Target, the bacillithiol system redox-active protein YtxJ from Cytophagales (possibly a single domain of it): MNWNKLTSEAQLDTIKAESAKHPILIFKHSTSCSISHMALSRMERNWNDQLGVKPYYLDLLANKPISRQIESVFGVEHESPQVLLIRNGECIYDASHMAISFAGLQQAV

Starting binder, a nanobody (VHH) of 113 residues: QVQLQESGGGLVQAGGSLRLSCAASGNPDDLEILGWYRQAPGKEREFVAAIDTGGGTDYADSVKGRFTISRDNAKNTVYLQMNSLKPEDTAVYYCASGAAEYWGQGTQVTVSS

Backbone model:
Amino acid sequence: MNWNKLTSEAQLDTIKAESAKHPILIFKHSTSCSISHMALSRMERNWNDQLGVKPYYLDLLANKPISRQIESVFGVEHESPQVLLIRNGECIYDASHMAISFAGLQQAV
Amino acid sequence: QVQLQESGGGLVQAGGSLRLSCAASGNPDDLEILGWYRQAPGKEREFVAAIDTGGGTDYADSVKGRFTISRDNAKNTVYLQMNSLKPEDTAVYYCASGAAEYWGQGTQVTVSS
């Protein structure tokens, strides 16, 4: 699985545009949280490129301004950890904390 | 199949404490993370706390410093110690497992002012 790193606020405009072509996953990862590491590891193990989803990874501790901008741009209250699925510029699915799973993402695609 | 049974809910005065328990059984993979959600009248269920088998915890910001989650891996039982309770903590509390796919029946917590 090859993550695209989300490290600048400008990338959110790119993500919105790309989401018209294929769904975009934003994985908001809390590097100090073992439950976030478990969710990330399970996502990576189960990942299937045939899903047609482009994955982005956000390090929440390193990029707090971007996490606030995601809340504003997509209208989804910030949680840590959290995943968002973006299609046509809108968040069509989100999950946070222990609810994060590949199966849940797959069902939403 | 996962089975989750909560207990320990009740009526308590603001500032008081309450301890919830959840007995869990089922496939070990579905029990790696156990947690608590709550639902107040007219609101959606919200995350409260979670704990993994290694003792790593995760808390909602609204309960940090007041609630403590713990577990007994031998019994597959998870506990929520709730201190400094506020009226806004009034809700049905649900035990959850398996990426929040499995839920108990819930236990009512009522905090009076």

The site on the target combined helical residues S34, I35, M38 and R42, strand residue S96, and loop residues C33, S80, P81 and H97 through S101. Positions are numbered sequentially along each chain, not by an antibody scheme.

In the starting model, binder I33, Y37, A50 and A96 surrounded target M98, with I33 also reaching target I35 and M38. Binder E32 formed a salt bridge with target R42, and binder D52 hydrogen-bonded to target S34 and touched M38. Binder F47 and D58 met target H97, while binder A99 and A100 rested against target A99.

All structures and verdicts here came from calculation, and no affinity was measured. Each round made one edit to the binder and compared the result with the working design, the best one up to that point.

## Round 1: position 50 in CDR2

A50->M was predicted to be strongly deleterious. The original alanine lay against target M98, whereas the methionine variant could not be placed reliably on the target. Methionine is hydrophobic like its intended neighbors in such a site, but it is much longer than alanine and probably did not fit. The starting sequence remained the working design.

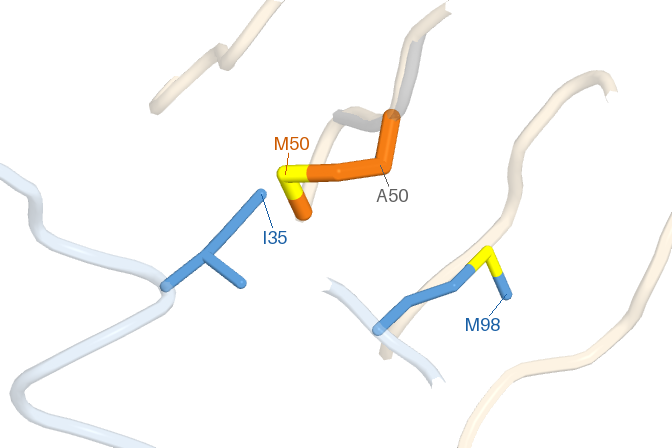
A50->M overlaid on the earlier design's pose near target I35 and M98, with the old side chain in gray, the new one in orange and target residues in blue. Only one of the repeated predictions is pictured each time, with dashes for its possible hydrogen bonds; only those that persist from model to model count as bonds in the text.

## Round 2: position 58 in CDR2

D58->N was predicted to weaken binding. The aspartate had rested against target C33 and H97 and hydrogen-bonded to H97. Asparagine preserved that bond but exchanged the packing for a contact with target I35. The two side chains are nearly the same size, which suggested that the carboxylate itself suited the histidine's surroundings. D58 was retained.

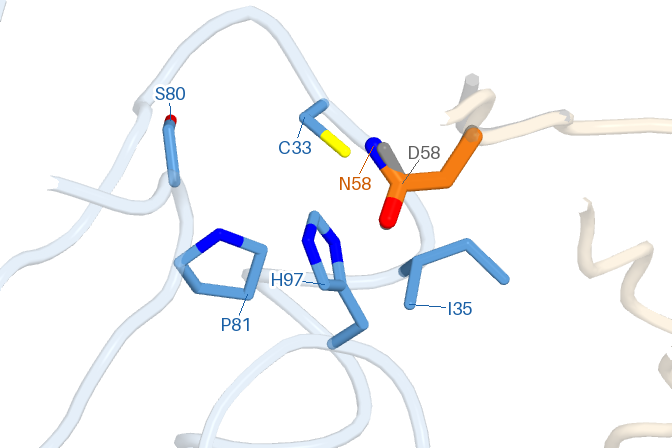
D58->N with target C33, I35, S80, P81 and H97.

## Round 3: position 32 in CDR1

E32->R was disfavored by the calculation. Glutamate had formed a salt bridge with target R42, and arginine put a positive charge close to that same positive side chain. Repulsion was the likely cause, and the edit was dropped.

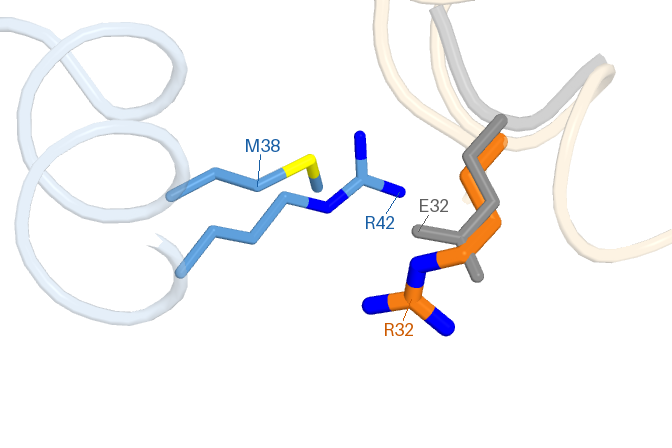
E32->R beside target M38 and R42.

## Round 4: position 50 in CDR2

A50->Q was predicted to be very harmful. Where alanine had touched only target M98, glutamine also reached I35 and H97 and hydrogen-bonded to the M98 backbone. Its neighbors paid for these gains: binder I33 lost target I35, and binder D58 lost its packing against target C33 and H97. Together with the methionine result, this suggested that a long side chain here crowded the interface, whatever contacts it made for itself. Alanine stayed.

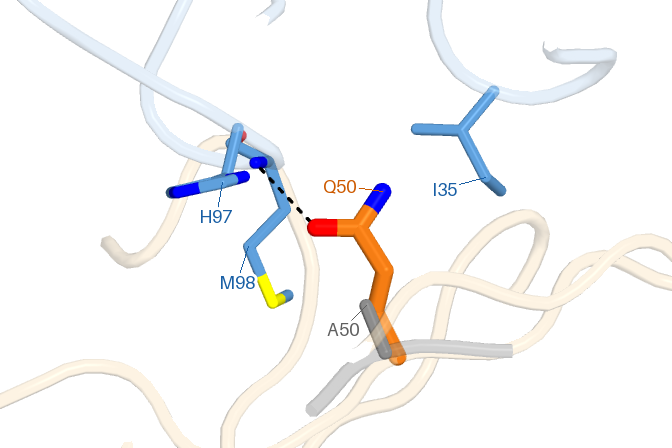
A50->Q among target I35, H97 and M98.

## Round 5: position 32 in CDR1

E32->Q was predicted to strengthen binding. The salt bridge to target R42 became a neutral hydrogen bond, and binder framework residue F47 gained a contact with target M98. A salt bridge is not automatically the better interaction, since a charged group is costly to strip of water. Glutamine may have engaged R42 at lower cost, without the repulsion that arginine brought. The Q32 variant became the working design.

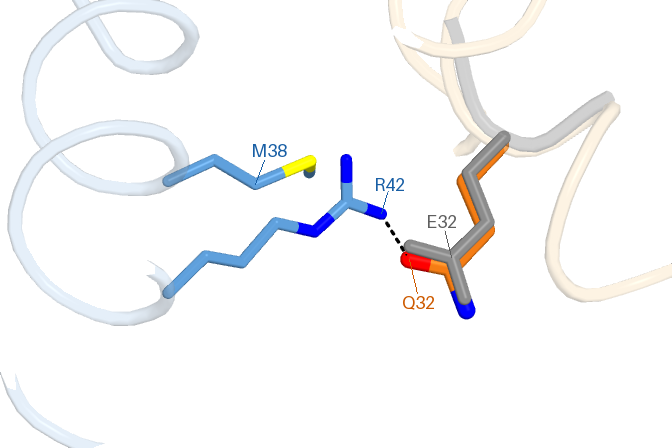
E32->Q beside target M38 and R42.

## Round 6: position 58 in CDR2

D58->G was expected to hurt badly. The packing against target C33 and H97 and the hydrogen bond to H97 all disappeared, leaving glycine only grazing target S34 and I35. The backbone of binder T57 gained a hydrogen bond to target S34, but binder Q32 lost its bond to R42, I33 lost I35, and F47 lost M98. Such widespread changes implied that the aspartate helped to seat the whole nanobody, and it was kept.

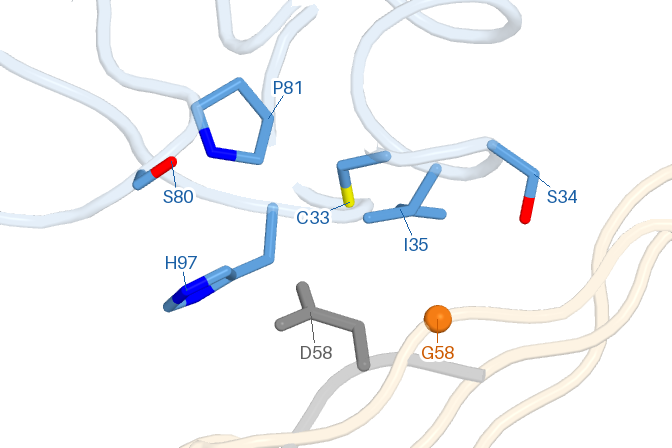
D58->G with target C33, S34, I35, S80, P81 and H97.

## Round 7: position 33 in CDR1

The calculation strongly disfavored I33->S. Isoleucine had nestled among target I35, M38 and M98, while serine made only marginal contact with M38, R42 and M98. Binder Q32 also lost its bond to target R42, F47 lost M98, and D58 lost its packing against H97. A small polar side chain was evidently a poor substitute for a branched hydrocarbon on this hydrophobic patch. The working design kept I33.

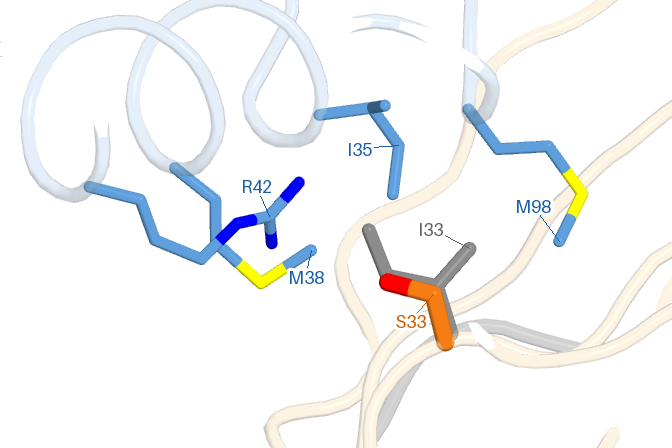
I33->S facing target I35, M38, R42 and M98.

## Round 8: position 97 in CDR3

S97->L was predicted to weaken binding severely. The binder's serine had only brushed target M98, and with leucine the calculation found no dependable arrangement of the complex. So faint a contact did not explain the loss, although the larger side chain may have disturbed the shape of CDR3. The edit was discarded.

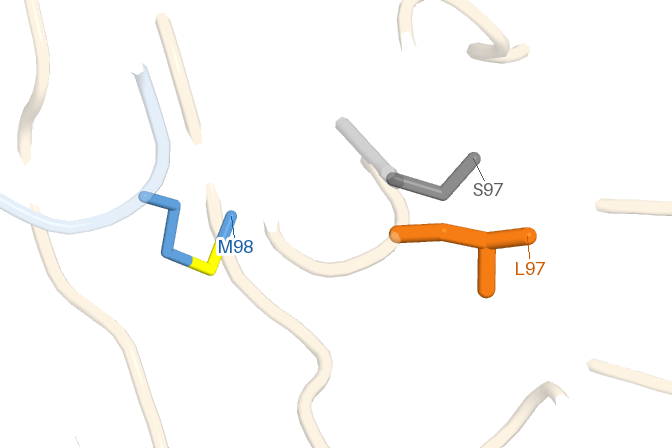
S97->L near target M98.

## Round 9: position 52 in CDR2

D52->V was predicted to be harmful. In the working design, aspartate hydrogen-bonded to target S34. Valine, which has no polar side-chain group, lay against target I35 and M38 instead. Binder D58 picked up a contact with target I35 as binder I33 lost its own. The new hydrophobic contacts apparently did not repay the missing hydrogen bond, and valine was not adopted.

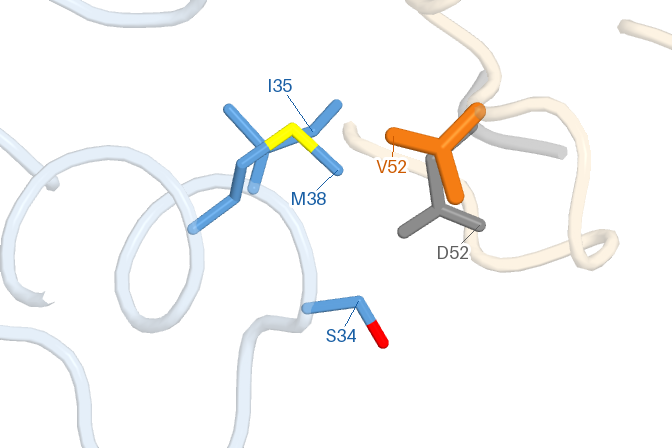
D52->V with target S34, I35 and M38.

## Round 10: position 35 in CDR1

G35->R was expected to hurt greatly. The binder's glycine had been in faint contact with target M98, and the arginine variant yielded no trustworthy complex. A glycine can matter for the room it leaves, and a long, charged side chain probably intruded on the space that M98 occupied. G35 remained.

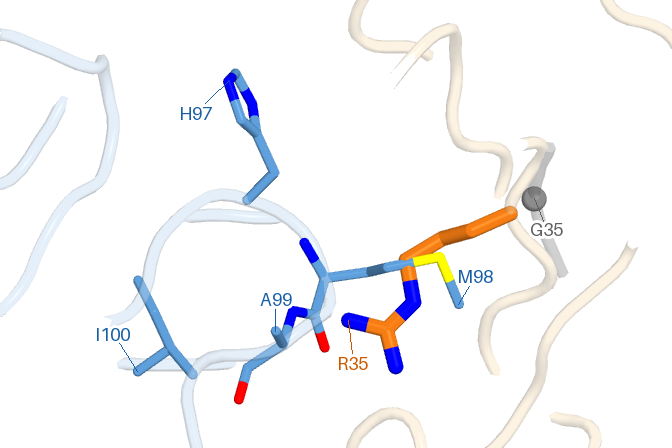
G35->R overlaid on the earlier design's pose, with target H97, M98, A99 and I100.

## Round 11: position 58 in CDR2

For D58->W, the predicted effect was strongly deleterious. Aspartate had fitted against target C33 and H97, but with tryptophan the binding mode became uncertain. The indole ring was probably too large, and it lacked the carboxylate that had bonded to H97. A neutral analogue, a smaller residue and a larger one had now all fallen short of D58, which stayed in place.

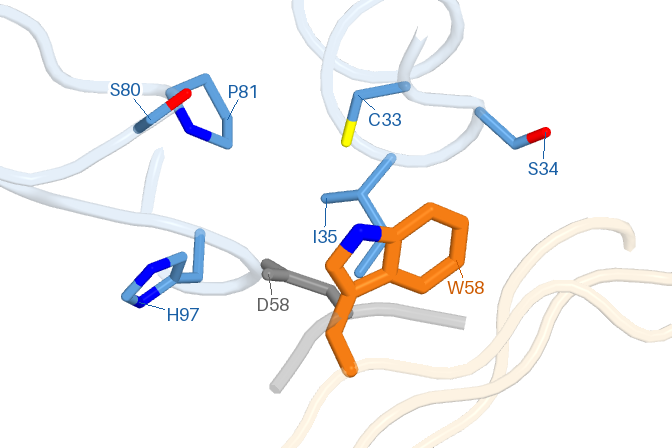
D58->W with target C33, S34, I35, S80, P81 and H97.

## Round 12: position 52 in CDR2

D52->E was predicted to be beneficial. Glutamate kept the hydrogen bond to target S34 and added packing against S34, I35 and M38. Its extra methylene group plausibly let it reach the hydrophobic surface while still offering an acceptor to the serine. Valine had supplied packing alone and aspartate mainly the bond, whereas glutamate supplied both. E52 joined Q32 in the working design.

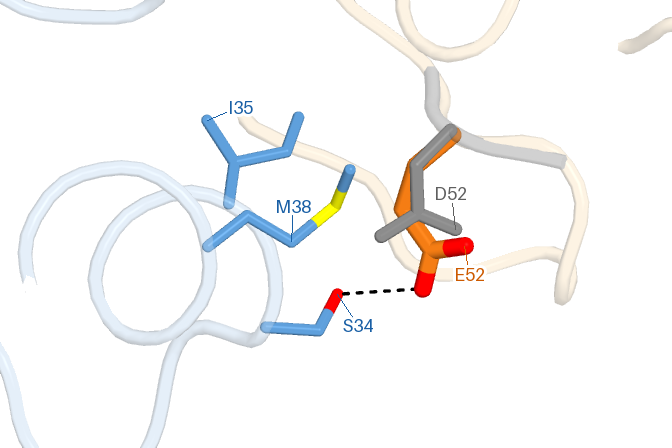
D52->E with target S34, I35 and M38.

## Round 13: position 56 in CDR2

G56->K was heavily disfavored by the calculation. Glycine had just skirted target S34 and I35, and the lysine variant had no well-defined position on the target. The contacts did not establish why. Lysine may have crowded the approach to S34, or the loop may have needed backbone angles that glycine adopts most easily. The working design was unchanged.

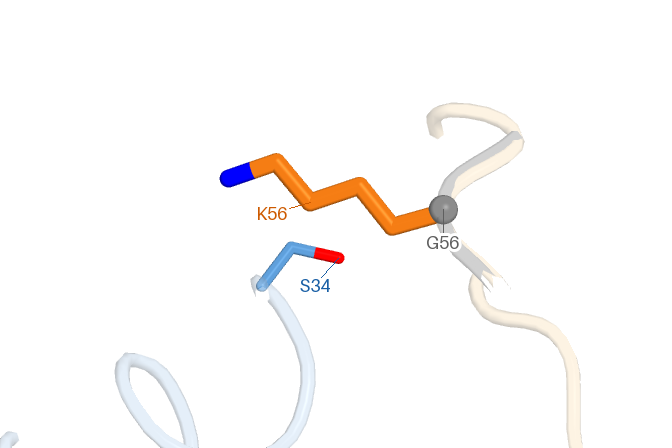
G56->K overlaid on the earlier design's pose beside target S34.

## Round 14: position 35 in CDR1

G35->P was predicted to be highly harmful. Glycine had sat at the edge of target M98, but proline touched target S34 because the nanobody was modelled in a different orientation. Proline adds bulk, restricts the backbone and removes an amide hydrogen, any of which could have upset the original fit. As with arginine, the result was consistent with a need for open space here, and glycine was retained.

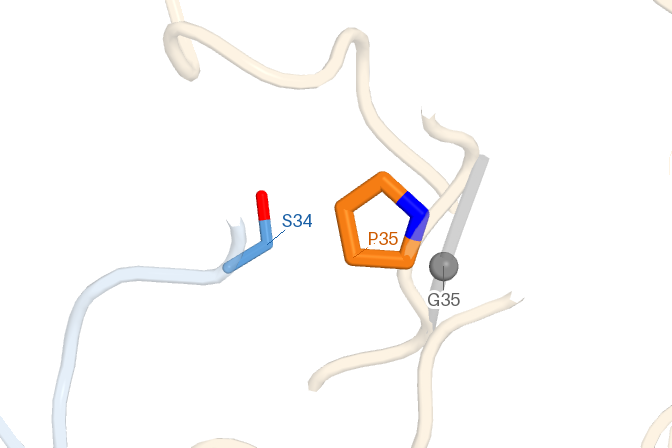
G35->P near target S34, with the old binder overlaid on the new pose.

## Round 15: position 29 in CDR1

D29->L was predicted to be neutral. Aspartate had made only a glancing contact with target R42, and leucine made no consistent contact with the target. Losing the negative charge at this distance seemed to cost little. With no gain to carry forward, D29 stayed.

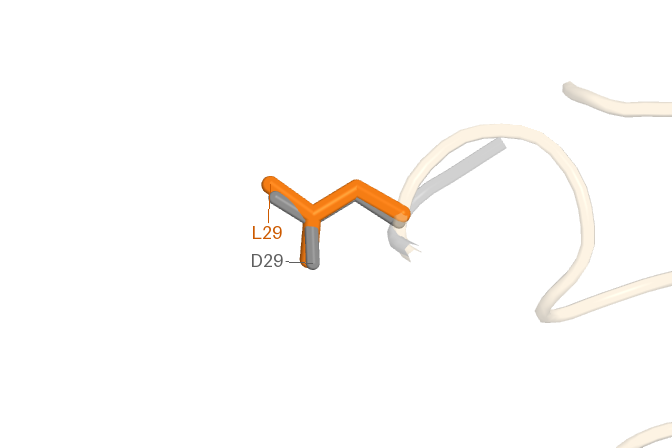
D29->L, with no target residue close enough to be drawn.

## Round 16: position 29 in CDR1

D29->V was predicted to be harmless, though not helpful. The faint contact between aspartate and target R42 again vanished, and valine found no lasting partner. Both results pointed to a position on the fringe of the interface, and the working design was left as it was.

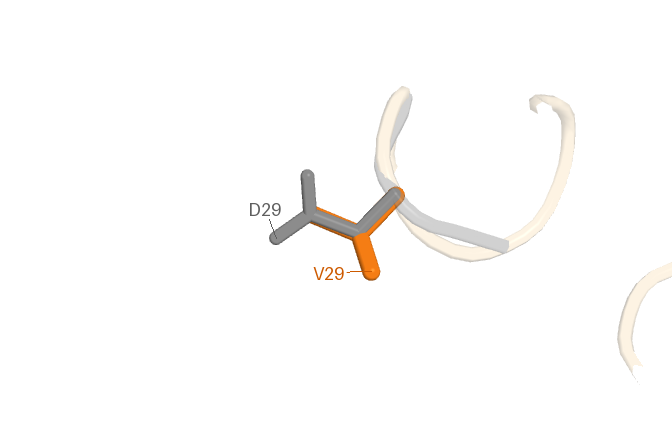
D29->V, with no target residue near enough to appear.

## Round 17: position 58 in CDR2

D58->G, this time in the design carrying E52, was predicted to weaken binding sharply. The aspartate's packing and its hydrogen bond to target H97 gave way to slight contact with target C33 and I35. Binder A50 gained target I35 and binder A99 gained target A99, but F47 and A50 both lost target M98, and E52 lost its bond to S34. Glutamate at position 52 therefore did not make D58 dispensable, and the edit was rejected.

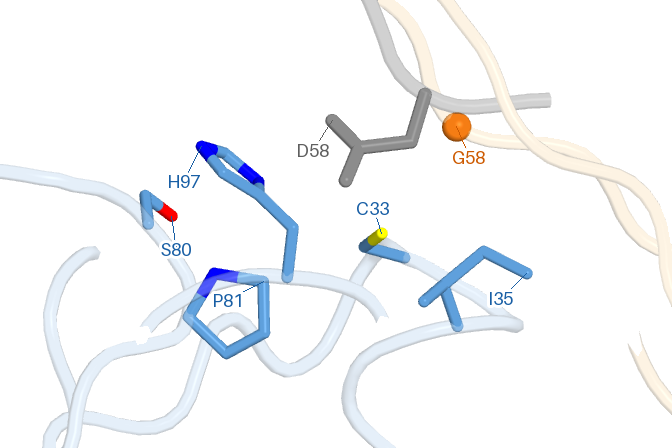
D58->G with target C33, I35, S80, P81 and H97.

## Round 18: position 98 in CDR3

G98->L was predicted to be severely deleterious. The binder's glycine had lightly touched target M98, and the leucine variant gave no credible bound structure. Leucine may have taken up room needed by the target's loop or altered the course of CDR3. Glycine was kept.

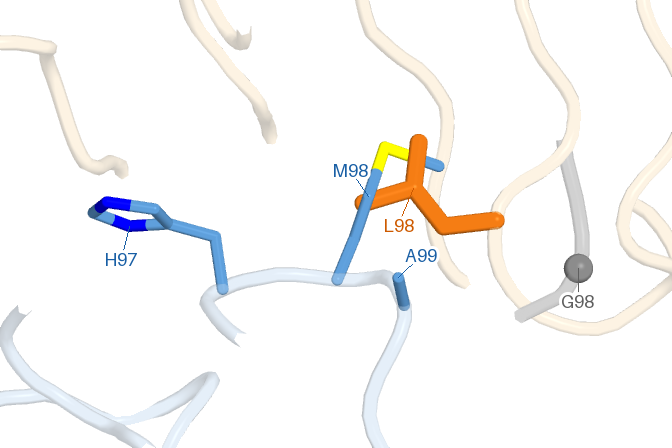
G98->L overlaid on the earlier design's pose, with target H97, M98 and A99.

## The resulting design

The best design carried E32->Q and E52 from the edit D52->E. It was predicted to bind far better than the starting nanobody, and its interface was modelled with confidence.

Final sequence: QVQLQESGGGLVQAGGSLRLSCAASGNPDDLQILGWYRQAPGKEREFVAAIETGGGTDYADSVKGRFTISRDNAKNTVYLQMNSLKPEDTAVYYCASGAAEYWGQGTQVTVSS

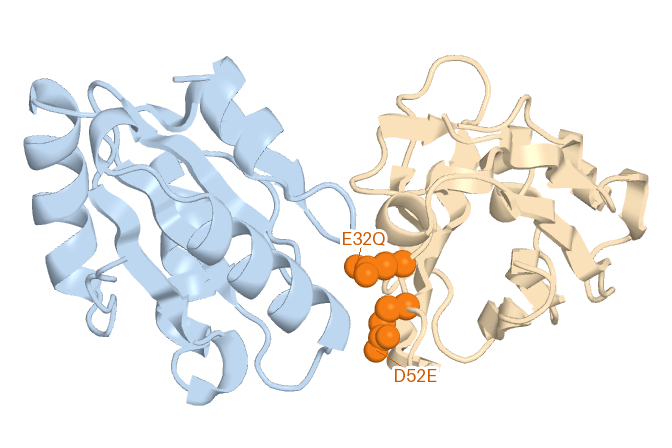
The whole final complex, with the target in pale blue, the binder in pale orange and the side chains that differ from the start as orange spheres.

The predictions favored a binder that enclosed target M98 with hydrophobic side chains while leaving it room. Binder I33 covered target I35, M38 and M98, and serine could not replace it. Binder Y37, F47 and A50 completed the surround of M98, with F47 also meeting target H97 and A100 touching target A99. Of these, Y37, F47 and A100 were never edited, so their roles rested on the model alone.

Around this center, the calculations favored specific polar partners: a neutral glutamine at binder position 32 for target R42, a glutamate at 52 to bond with target S34 while covering I35 and M38, and an aspartate at 58 for target C33 and H97. Binder position 29 appeared tolerant.

They disfavored a positive charge facing target R42, trading away the hydrogen bond to target S34, and every tested replacement of binder D58. Just as consistently, they disfavored enlarging binder G35, A50, G56, S97 or G98, where small residues were preferred even though most of them made little contact with the target.